The target is a DivIVA domain-containing protein from Spiroplasma, possibly just one domain of it: MNYVKYKKEDIAKKDFTVEFKGYKVEEVDLFLDEITRDYEVSEFEKQNLKDKIMALEVENKNLMEENDKIIASLQLSQQQLEKLARSGVNSSSILKRIANLEKQNLGQK

The starting design is a minibinder of 75 residues: DRRTLRALRRAERAIIRLLRGERELLEDVEEAIRAGEDVELYRRARDLVRGAIANTAEALEILQRIIRRIARRLQ

Predicted complex (target, then binder):
């Protein structure tokens, strides 16, 4: 049995066959067995969700670290281009390419 | 999701364009070195451009790894 059989309302409204000396034992035992199984299914589903949450948290942390490395590498590249622009290079073609590359970077988001 | 993958593919294309431009800049600097004017200055410029290329390529490699991982998960 791979699903929870009873809702809260089903339990609250449950009636048993009444006999002269009380409830029919077999009906009570069956109902309690089914409730026990429902709790087992619920605990299994809870553990699966906890495992998924943990896996997602690890993946999120890893993605954040990788994103930080991407940003840091691009910042270093930009810093090197800025140093080149200030280096005293006087070639008009090179300065034009540097300006185009800096414009390209400013357009990235 | 697919929205995220589209954004990452856009970023990938932008970095590829940047890397291409940096490599073209390197070619211009190397030509200036061959011309013999201010060789020491242009050698320093070459080293800066090589560094920029290396850093941009590293960023691209990391991004492409993330894209492959996400694309596989959406299959």
């Amino acid at each position: 049995m791979n699903y929870v059989k009873y809702k809260k309302e089903d339990i609250a409204k449950k009636d048993f066959t009444v006999e002269f000396k009380g409830y029919k034992v077999e009906e009570v035992d069956l109902f309690l067995d089914e409730i026990t199984r429902d709790y087992e299914v619920s605990e299994f589903e809870k553990q699966n969700l906890k495992d998924k949450i943990m896996a997602l948290e690890v993946e999120n942390k890893n993605l954040m670290e990788e994103n930080d490395k991407i940003i840091a590498s691009l910042q270093l590249s930009q810093q090197q281009l800025e140093k080149l622009a200030r280096s005293g290079v006087n070639s008009s073609s090179i300065l034009k390419r540097i300006a185009n590359l800096e414009k390209q970077n400013l357009g990235q988001k | 999701d697919r929205r995220t993958l589209r954004a990452l593919r856009r970023a990938e294309r932008a970095i590829i364009r940047l890397l291409r431009g940096e490599r073209e800049l390197l070619e211009d600097v190397e030509e200036a070195i061959r011309a013999g004017e201010d060789v020491e200055l242009y050698r320093r410029a070459r080293d800066l451009v090589r560094g920029a290329i290396a850093n941009t390529a590293e960023a691209l490699e990391i991004l492409q790894r993330i894209i492959r991982r996400i694309a596989r998960r959406l299959q």

The site follows a target helix from E59 to S87, turns through a loop around V89, and continues along a second helix carrying I94, R97 and L101. The binder's first helix lies mainly against this later stretch, and its second helix mainly against the earlier one. Structures and outcomes here are all computed, with nothing measured. Each step edits the baseline, the best design so far.

What does N55→L, in the binder's second helix, do?

Result: The variant is predicted to bind worse. Asparagine rests against the target's L76 and S77 and hydrogen-bonds to Q80. Leucine cannot make that bond and sits against target I70, S73 and L74 instead, while binder A52 loses its backbone bond to Q80. The new neighbours suggest a less favorable seating of the helix.

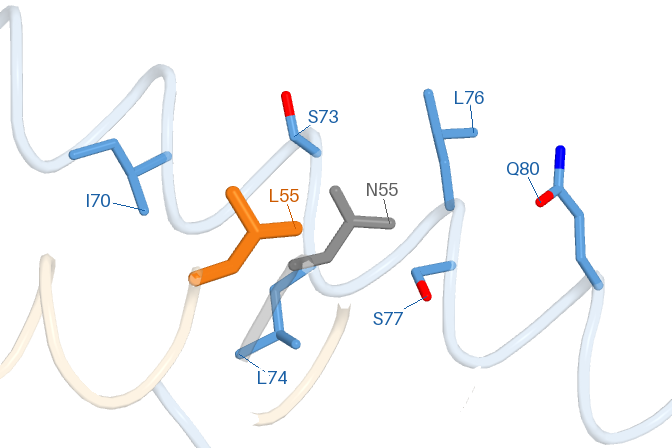
N55→L near target I70, S73, L74, L76, S77 and Q80, with the old side chain gray, the new one orange and target residues blue. In every panel, a dashed line is a polar contact in that particular model; the text follows the consensus of the predictions, so the two can differ.

How does A52→L, one turn earlier, fare?

Result: It comes out behind in the prediction, with no reliable placement on the target. Alanine fits against the target's S77 and L81, close enough for its backbone to hydrogen-bond with S77 and Q80. Leucine probably needs more room than this close approach allows.

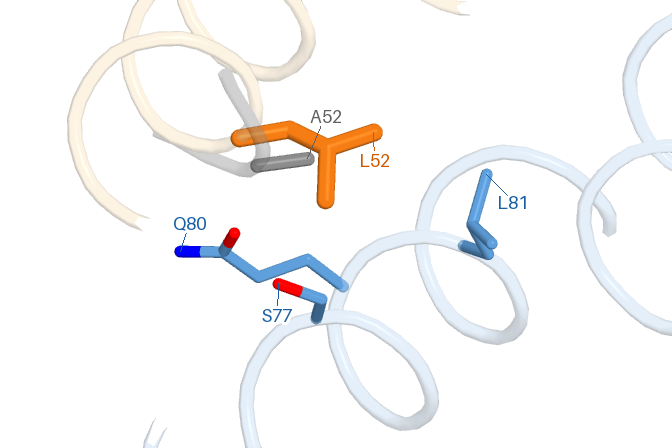
A52→L beside target S77, Q80 and L81.

What happens with V29→P + Y42→Q + N55→L?

Result: This design is predicted to bind far worse, and its position becomes uncertain. In the baseline, V29 grazes the target's I94, Y42 covers V89 and I94, and N55 bonds to Q80. Proline may disturb the first helix and glutamine removes an aromatic surface, but only the leucine has been tried separately.

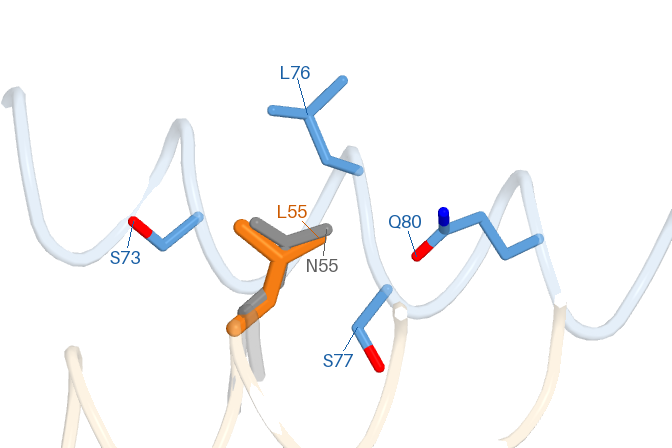
N55→L laid onto the earlier design's pose, with target S73, L76, S77 and Q80.

What comes of G21→M + I70→A, one edit in each binder helix?

Result: The pair comes out ahead in the prediction and becomes the baseline. Glycine hardly reaches the target's L101, whereas methionine's long, flexible side chain lies against N100, L101 and Q104. Binder V29 also settles onto target I94. Binder position 70 has no consistent contact in either form, so methionine is the likelier contributor, though the edits are not separated.

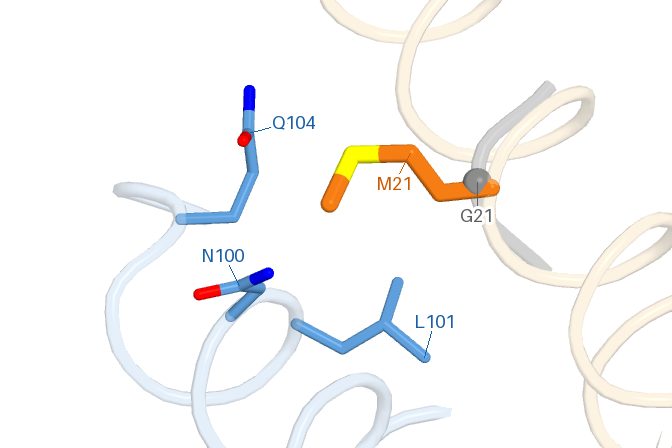
G21→M with target N100, L101 and Q104.

How does the design respond to L18→Y + D28→Y + G51→T?

Result: Predicted binding is much worse, and no dependable pose emerges. Binder L18 only brushes the target's L74, L101 and Q104, and G51 only brushes Q80. D28 has a larger role, touching target I94 and forming a salt bridge with R97. Losing that charge could matter, as could the bulk added at all three positions.

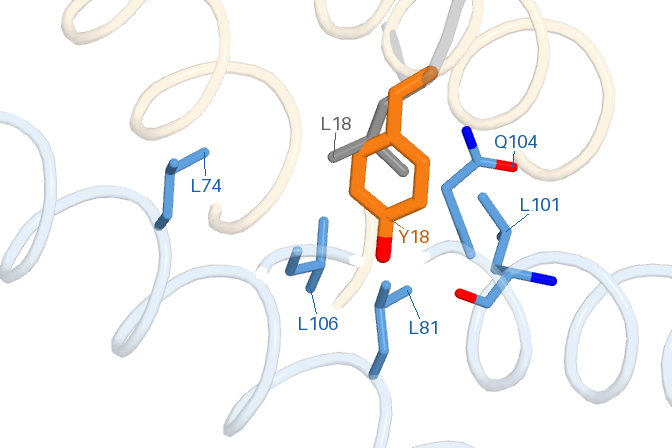
L18→Y laid onto the earlier design's pose, among target L74, L81, L101, Q104 and L106.

What about I66→F, late in the second helix?

Result: The edit falls behind in the prediction. Isoleucine touches the target's L63 and E66, but phenylalanine keeps only L63. Farther away, binder L25 leaves target L101, D28 leaves I94, and A52 loses its backbone bond to Q80. The ring may nudge the whole binder out of its fit.

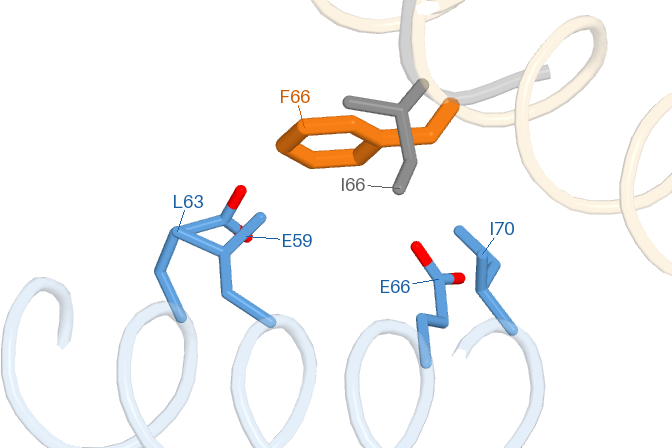
I66→F near target E59, L63, E66 and I70.

What does A32→H do opposite the target's loop?

Result: The variant is predicted to bind better and is carried forward. Alanine scarcely meets the target's I94. Histidine lies against both I94 and S91 and hydrogen-bonds to S91, so a polar ring seems to suit this mixed surface. Binder D28 gains a hydrogen bond to target S93 and R69 a salt bridge with E59, although L25 loses touch with I98 and L101.

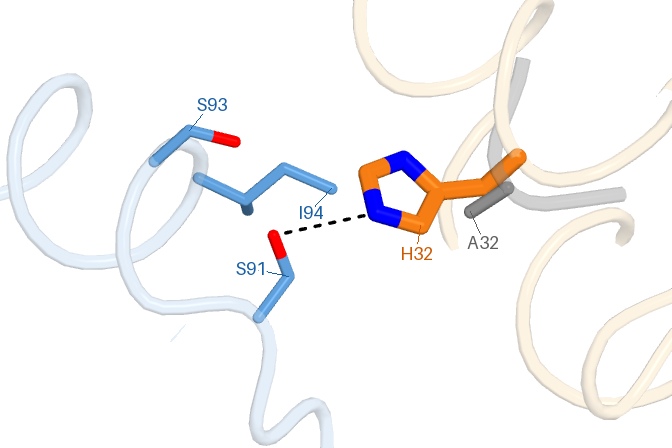
A32→H with target S91, S93 and I94.

How does R17→V + E22→N + E24→R fare in the first helix?

Result: It lands far behind in the prediction, without a trustworthy pose. R17 only skims the target's Q104, but E22 hydrogen-bonds to S77 and touches L101, and E24 pairs with R97. Asparagine shortens the reach at 22, and arginine at 24 puts like charges face to face. Either could contribute.

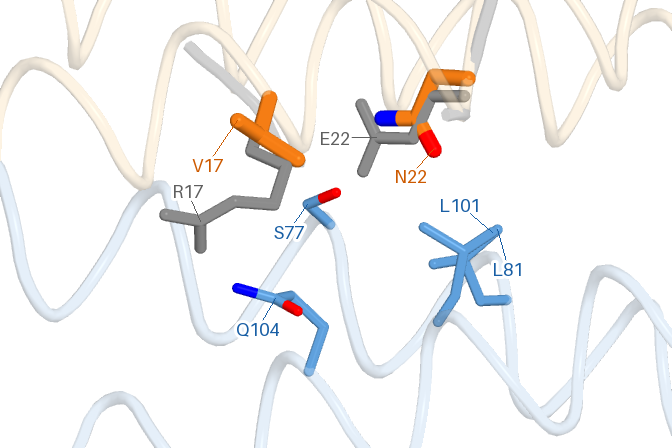
E22→N and R17→V laid onto the earlier design's pose, with target S77, L81, L101 and Q104.

What follows from R46→E + R73→K in the second helix?

Result: Predicted binding is about the same, and the baseline stays. Position 46 makes no lasting target contact with either charge. Lysine at 73 keeps the salt bridge to the target's E59, giving up only arginine's additional packing against it.

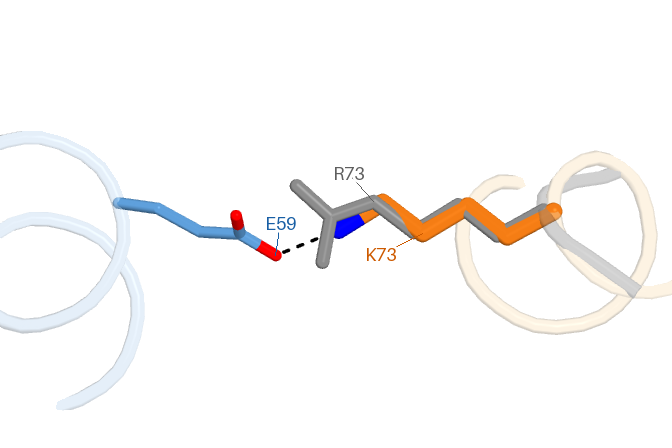
R73→K opposite target E59.

What is the effect of E22→D?

Result: The design is predicted to bind far worse and can no longer be placed with confidence. Glutamate spans the target's two helices, bonding to S77 while lying against L101. Aspartate keeps the charge but is one carbon shorter, which suggests that charge alone is not enough and reach matters.

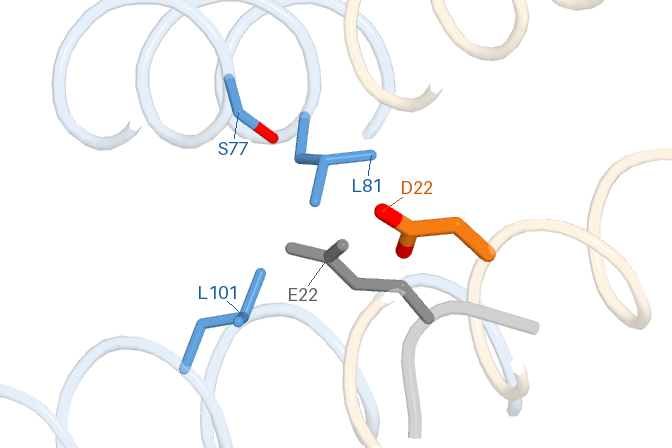
E22→D with target S77, L81 and L101.

What happens with A45→Q + T56→L?

Result: The prediction puts this pair far behind. Glutamine at 45 lies against the target's L84, where alanine only grazes L84 and V89. Leucine at 56 loses threonine's hydrogen bond to target S77 and merely brushes L74 and S77. Binder L25 picks up L84 while D28 leaves I94. The lost hydroxyl is a plausible cause, but a shift driven by either larger side chain is also possible.

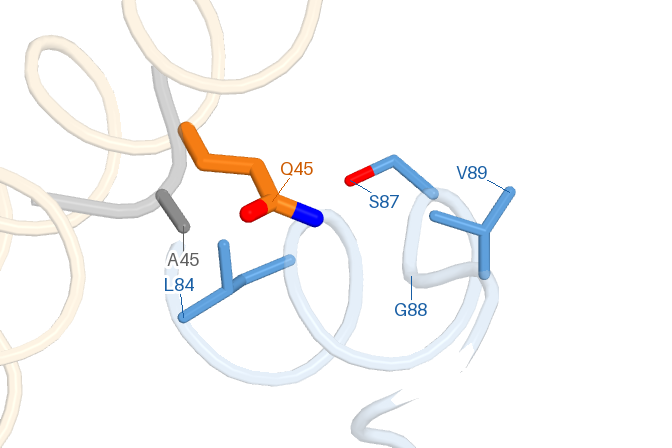
A45→Q near target L84, S87, G88 and V89.

How does L25→D, in the first helix, turn out?

Result: It is predicted to bind much worse, with no convincing pose. Leucine lies against the target's I94 and R97. Although aspartate might in principle pair with that arginine, it removes nonpolar surface and puts a charge in a largely greasy patch, which is probably costly.

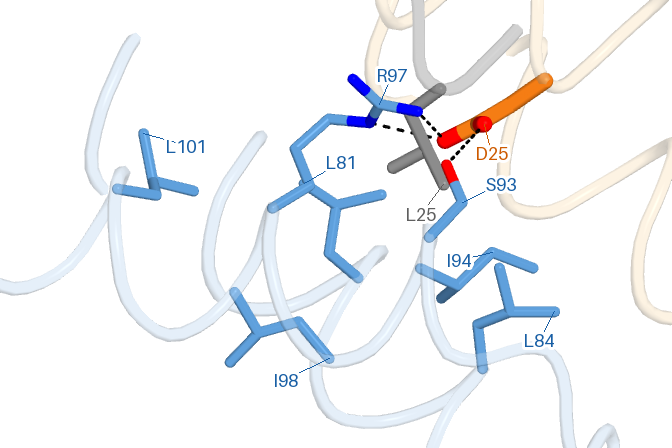
L25→D among target L81, L84, S93, I94, R97, I98 and L101.

What does A52→L do now that the baseline carries M21, A70 and H32?

Result: It comes out far behind in the prediction, again lacking a reliable placement. Alanine still sits against the target's S77 and L81, with backbone bonds to S77 and Q80. The same result on two backgrounds supports the idea that space here is tight.

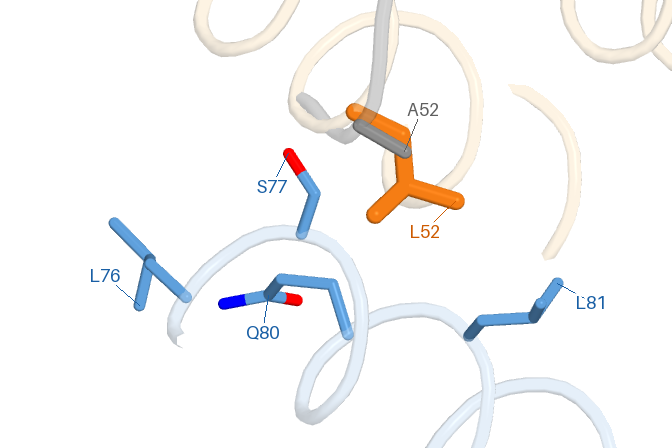
A52→L with target L76, S77, Q80 and L81.

What comes of A11→F + L18→R + N55→Y?

Result: The combination is predicted to bind better and becomes the baseline. Phenylalanine reaches the target's hydrophobic I70 and L74, where alanine had no stable contact. Leucine at 18 touched Q104, while arginine lies along target L101, Q104 and L106 and hydrogen-bonds to Q104 and the backbone of L101. Tyrosine keeps asparagine's neighbours, L76 and S77, and trades the Q80 hydrogen bond for packing.

Binder M21 loses target Q104, and A52 loses its backbone bond to Q80. Both Q80 bonds also vanished with N55→L, so they appear dispensable when other contacts compensate. No single edit can be credited with the gain.

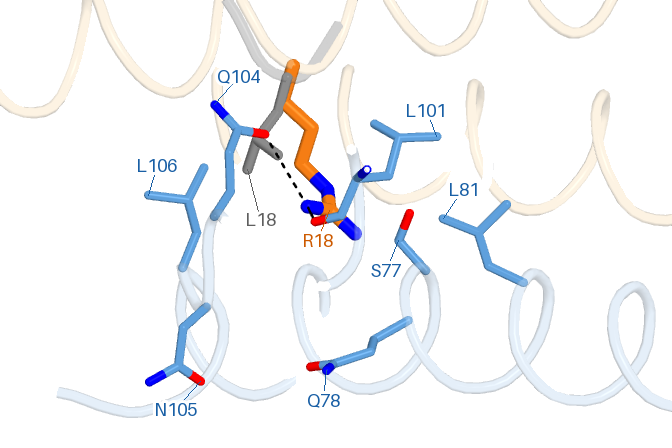
L18→R among target S77, Q78, L81, L101, Q104, N105 and L106.

What does E24→Q do?

Result: The prediction is essentially level, so the baseline keeps E24. Glutamate's salt bridge with the target's R97 gives way to a glancing touch from neutral glutamine. That bridge seems to add little, perhaps because binder D28 also pairs with R97.

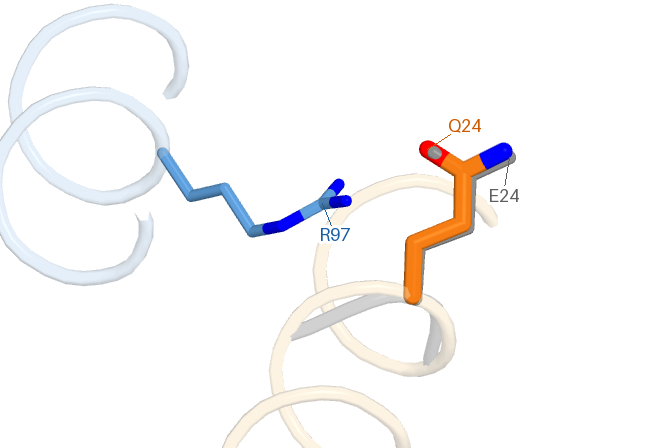
E24→Q opposite target R97.

How does R18→H + L41→H + R73→G fare?

Result: Predicted binding hardly changes, and the edits are not kept. Histidine at 18 retains arginine's packing and its bond to the target's Q104, but not the bond to the L101 backbone. Histidine at 41 extends leucine's contact with target V89 to S87 and G88. Glycine at 73 gives up the salt bridge to E59. Binder M21 regains Q104, while A14 loses a backbone bond to it. These gains and losses may cancel, or each may be small.

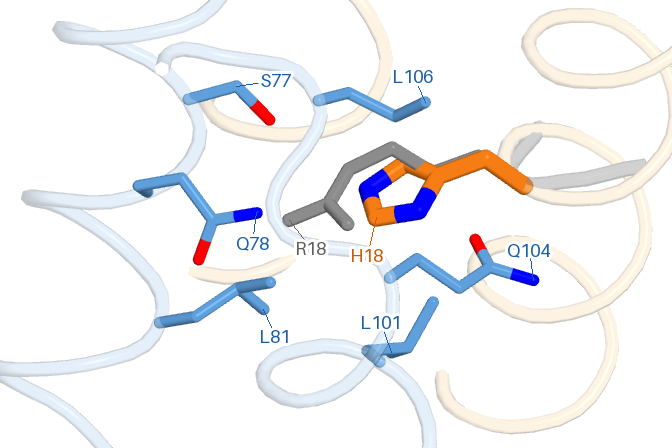
R18→H with target S77, Q78, L81, L101, Q104 and L106.

What happens with A59→E, midway along the second helix?

Result: The variant is predicted to bind far worse, and its pose is no longer dependable. Alanine nestles against the target's I70 and L74. Glutamate brings both bulk and charge to that nonpolar surface, and either could spoil the fit.

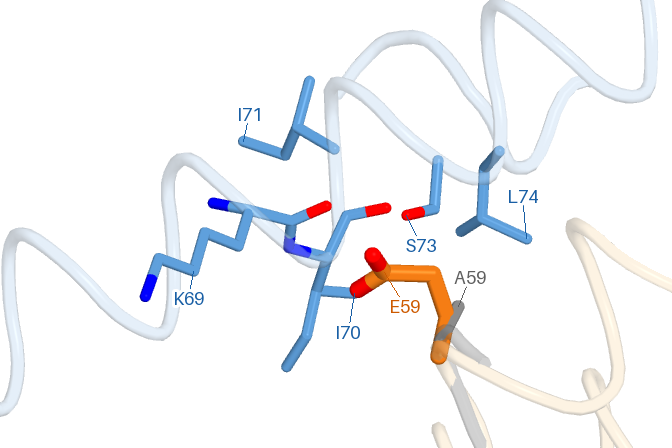
A59→E laid onto the earlier design's pose, near target K69, I70, I71, S73 and L74.

What is the effect of R17→Y + E22→Q + E58→Q?

Result: It trails the baseline by a wide margin in the prediction, with no secure placement. R17 just grazes the target's Q104, E22 bonds to S77 and touches L101, and E58 bonds to S73. Glutamine preserves glutamate's length but removes its charge. Every variant that replaces E22 loses its pose, which points to that position, though only E22→D isolates it.

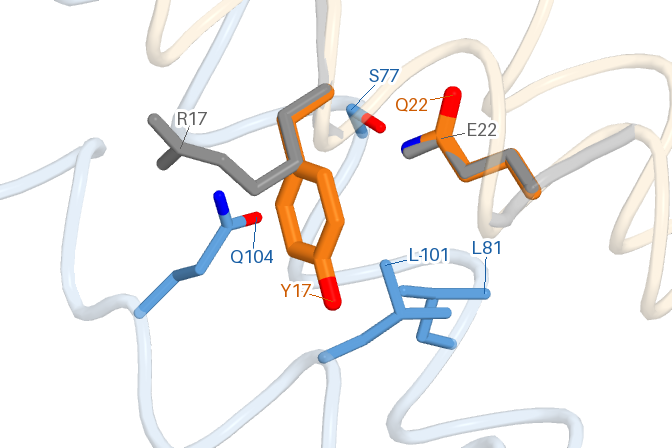
E22→Q and R17→Y laid onto the earlier design's pose, with target S77, L81, L101 and Q104.

The best design overall carries A11→F + L18→R + G21→M + A32→H + N55→Y + I70→A. It is predicted to bind far better than the start, with a confidently modelled interface: DRRTLRALRRFERAIIRRLRMERELLEDVEEHIRAGEDVELYRRARDLVRGAIAYTAEALEILQRIIRRAARRLQ

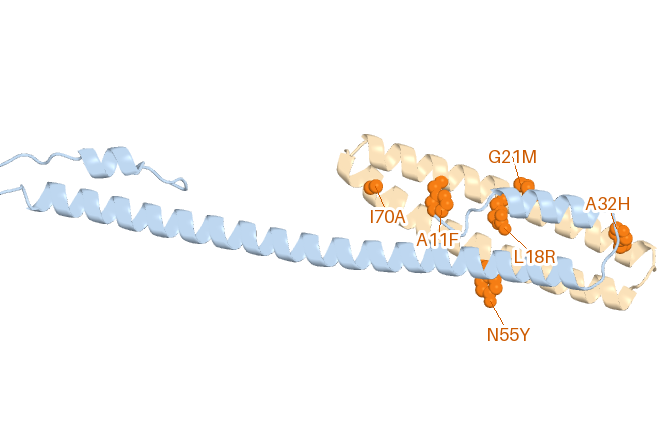
The whole final complex, with the target pale blue, the binder pale orange and side chains that differ from the start as orange spheres.

What does this target want from a binder?

The predictions favor a close, specific fit in the middle of the interface. Single edits make the clearest case for glutamate at binder position 22, reaching target S77 and L101, and for nonpolar leucine at 25, against I94 and R97. They also favor small alanines at 52, against S77 and L81, and at 59, against I70 and L74. Isoleucine suits 66 better than phenylalanine. Binder T56 and D28 supply a hydroxyl for target S77 and a negative charge for R97, but were changed only alongside other residues.

Around that centre, the predictions favor side chains that reach unused surface. Histidine at binder position 32, meeting target S91 and I94, is the one gain traced to a single edit. Methionine at 21 by L101, phenylalanine at 11 by I70 and L74, arginine at 18 by Q104, and tyrosine at 55 by L76 and Q80 are supported as parts of combinations. The outer salt bridges from binder positions 24 and 73 look more negotiable.

The changes to avoid, going by the predictions, are shortening E22, crowding position 52, putting acidic residues at 25 or 59, and using leucine at 55 or phenylalanine at 66.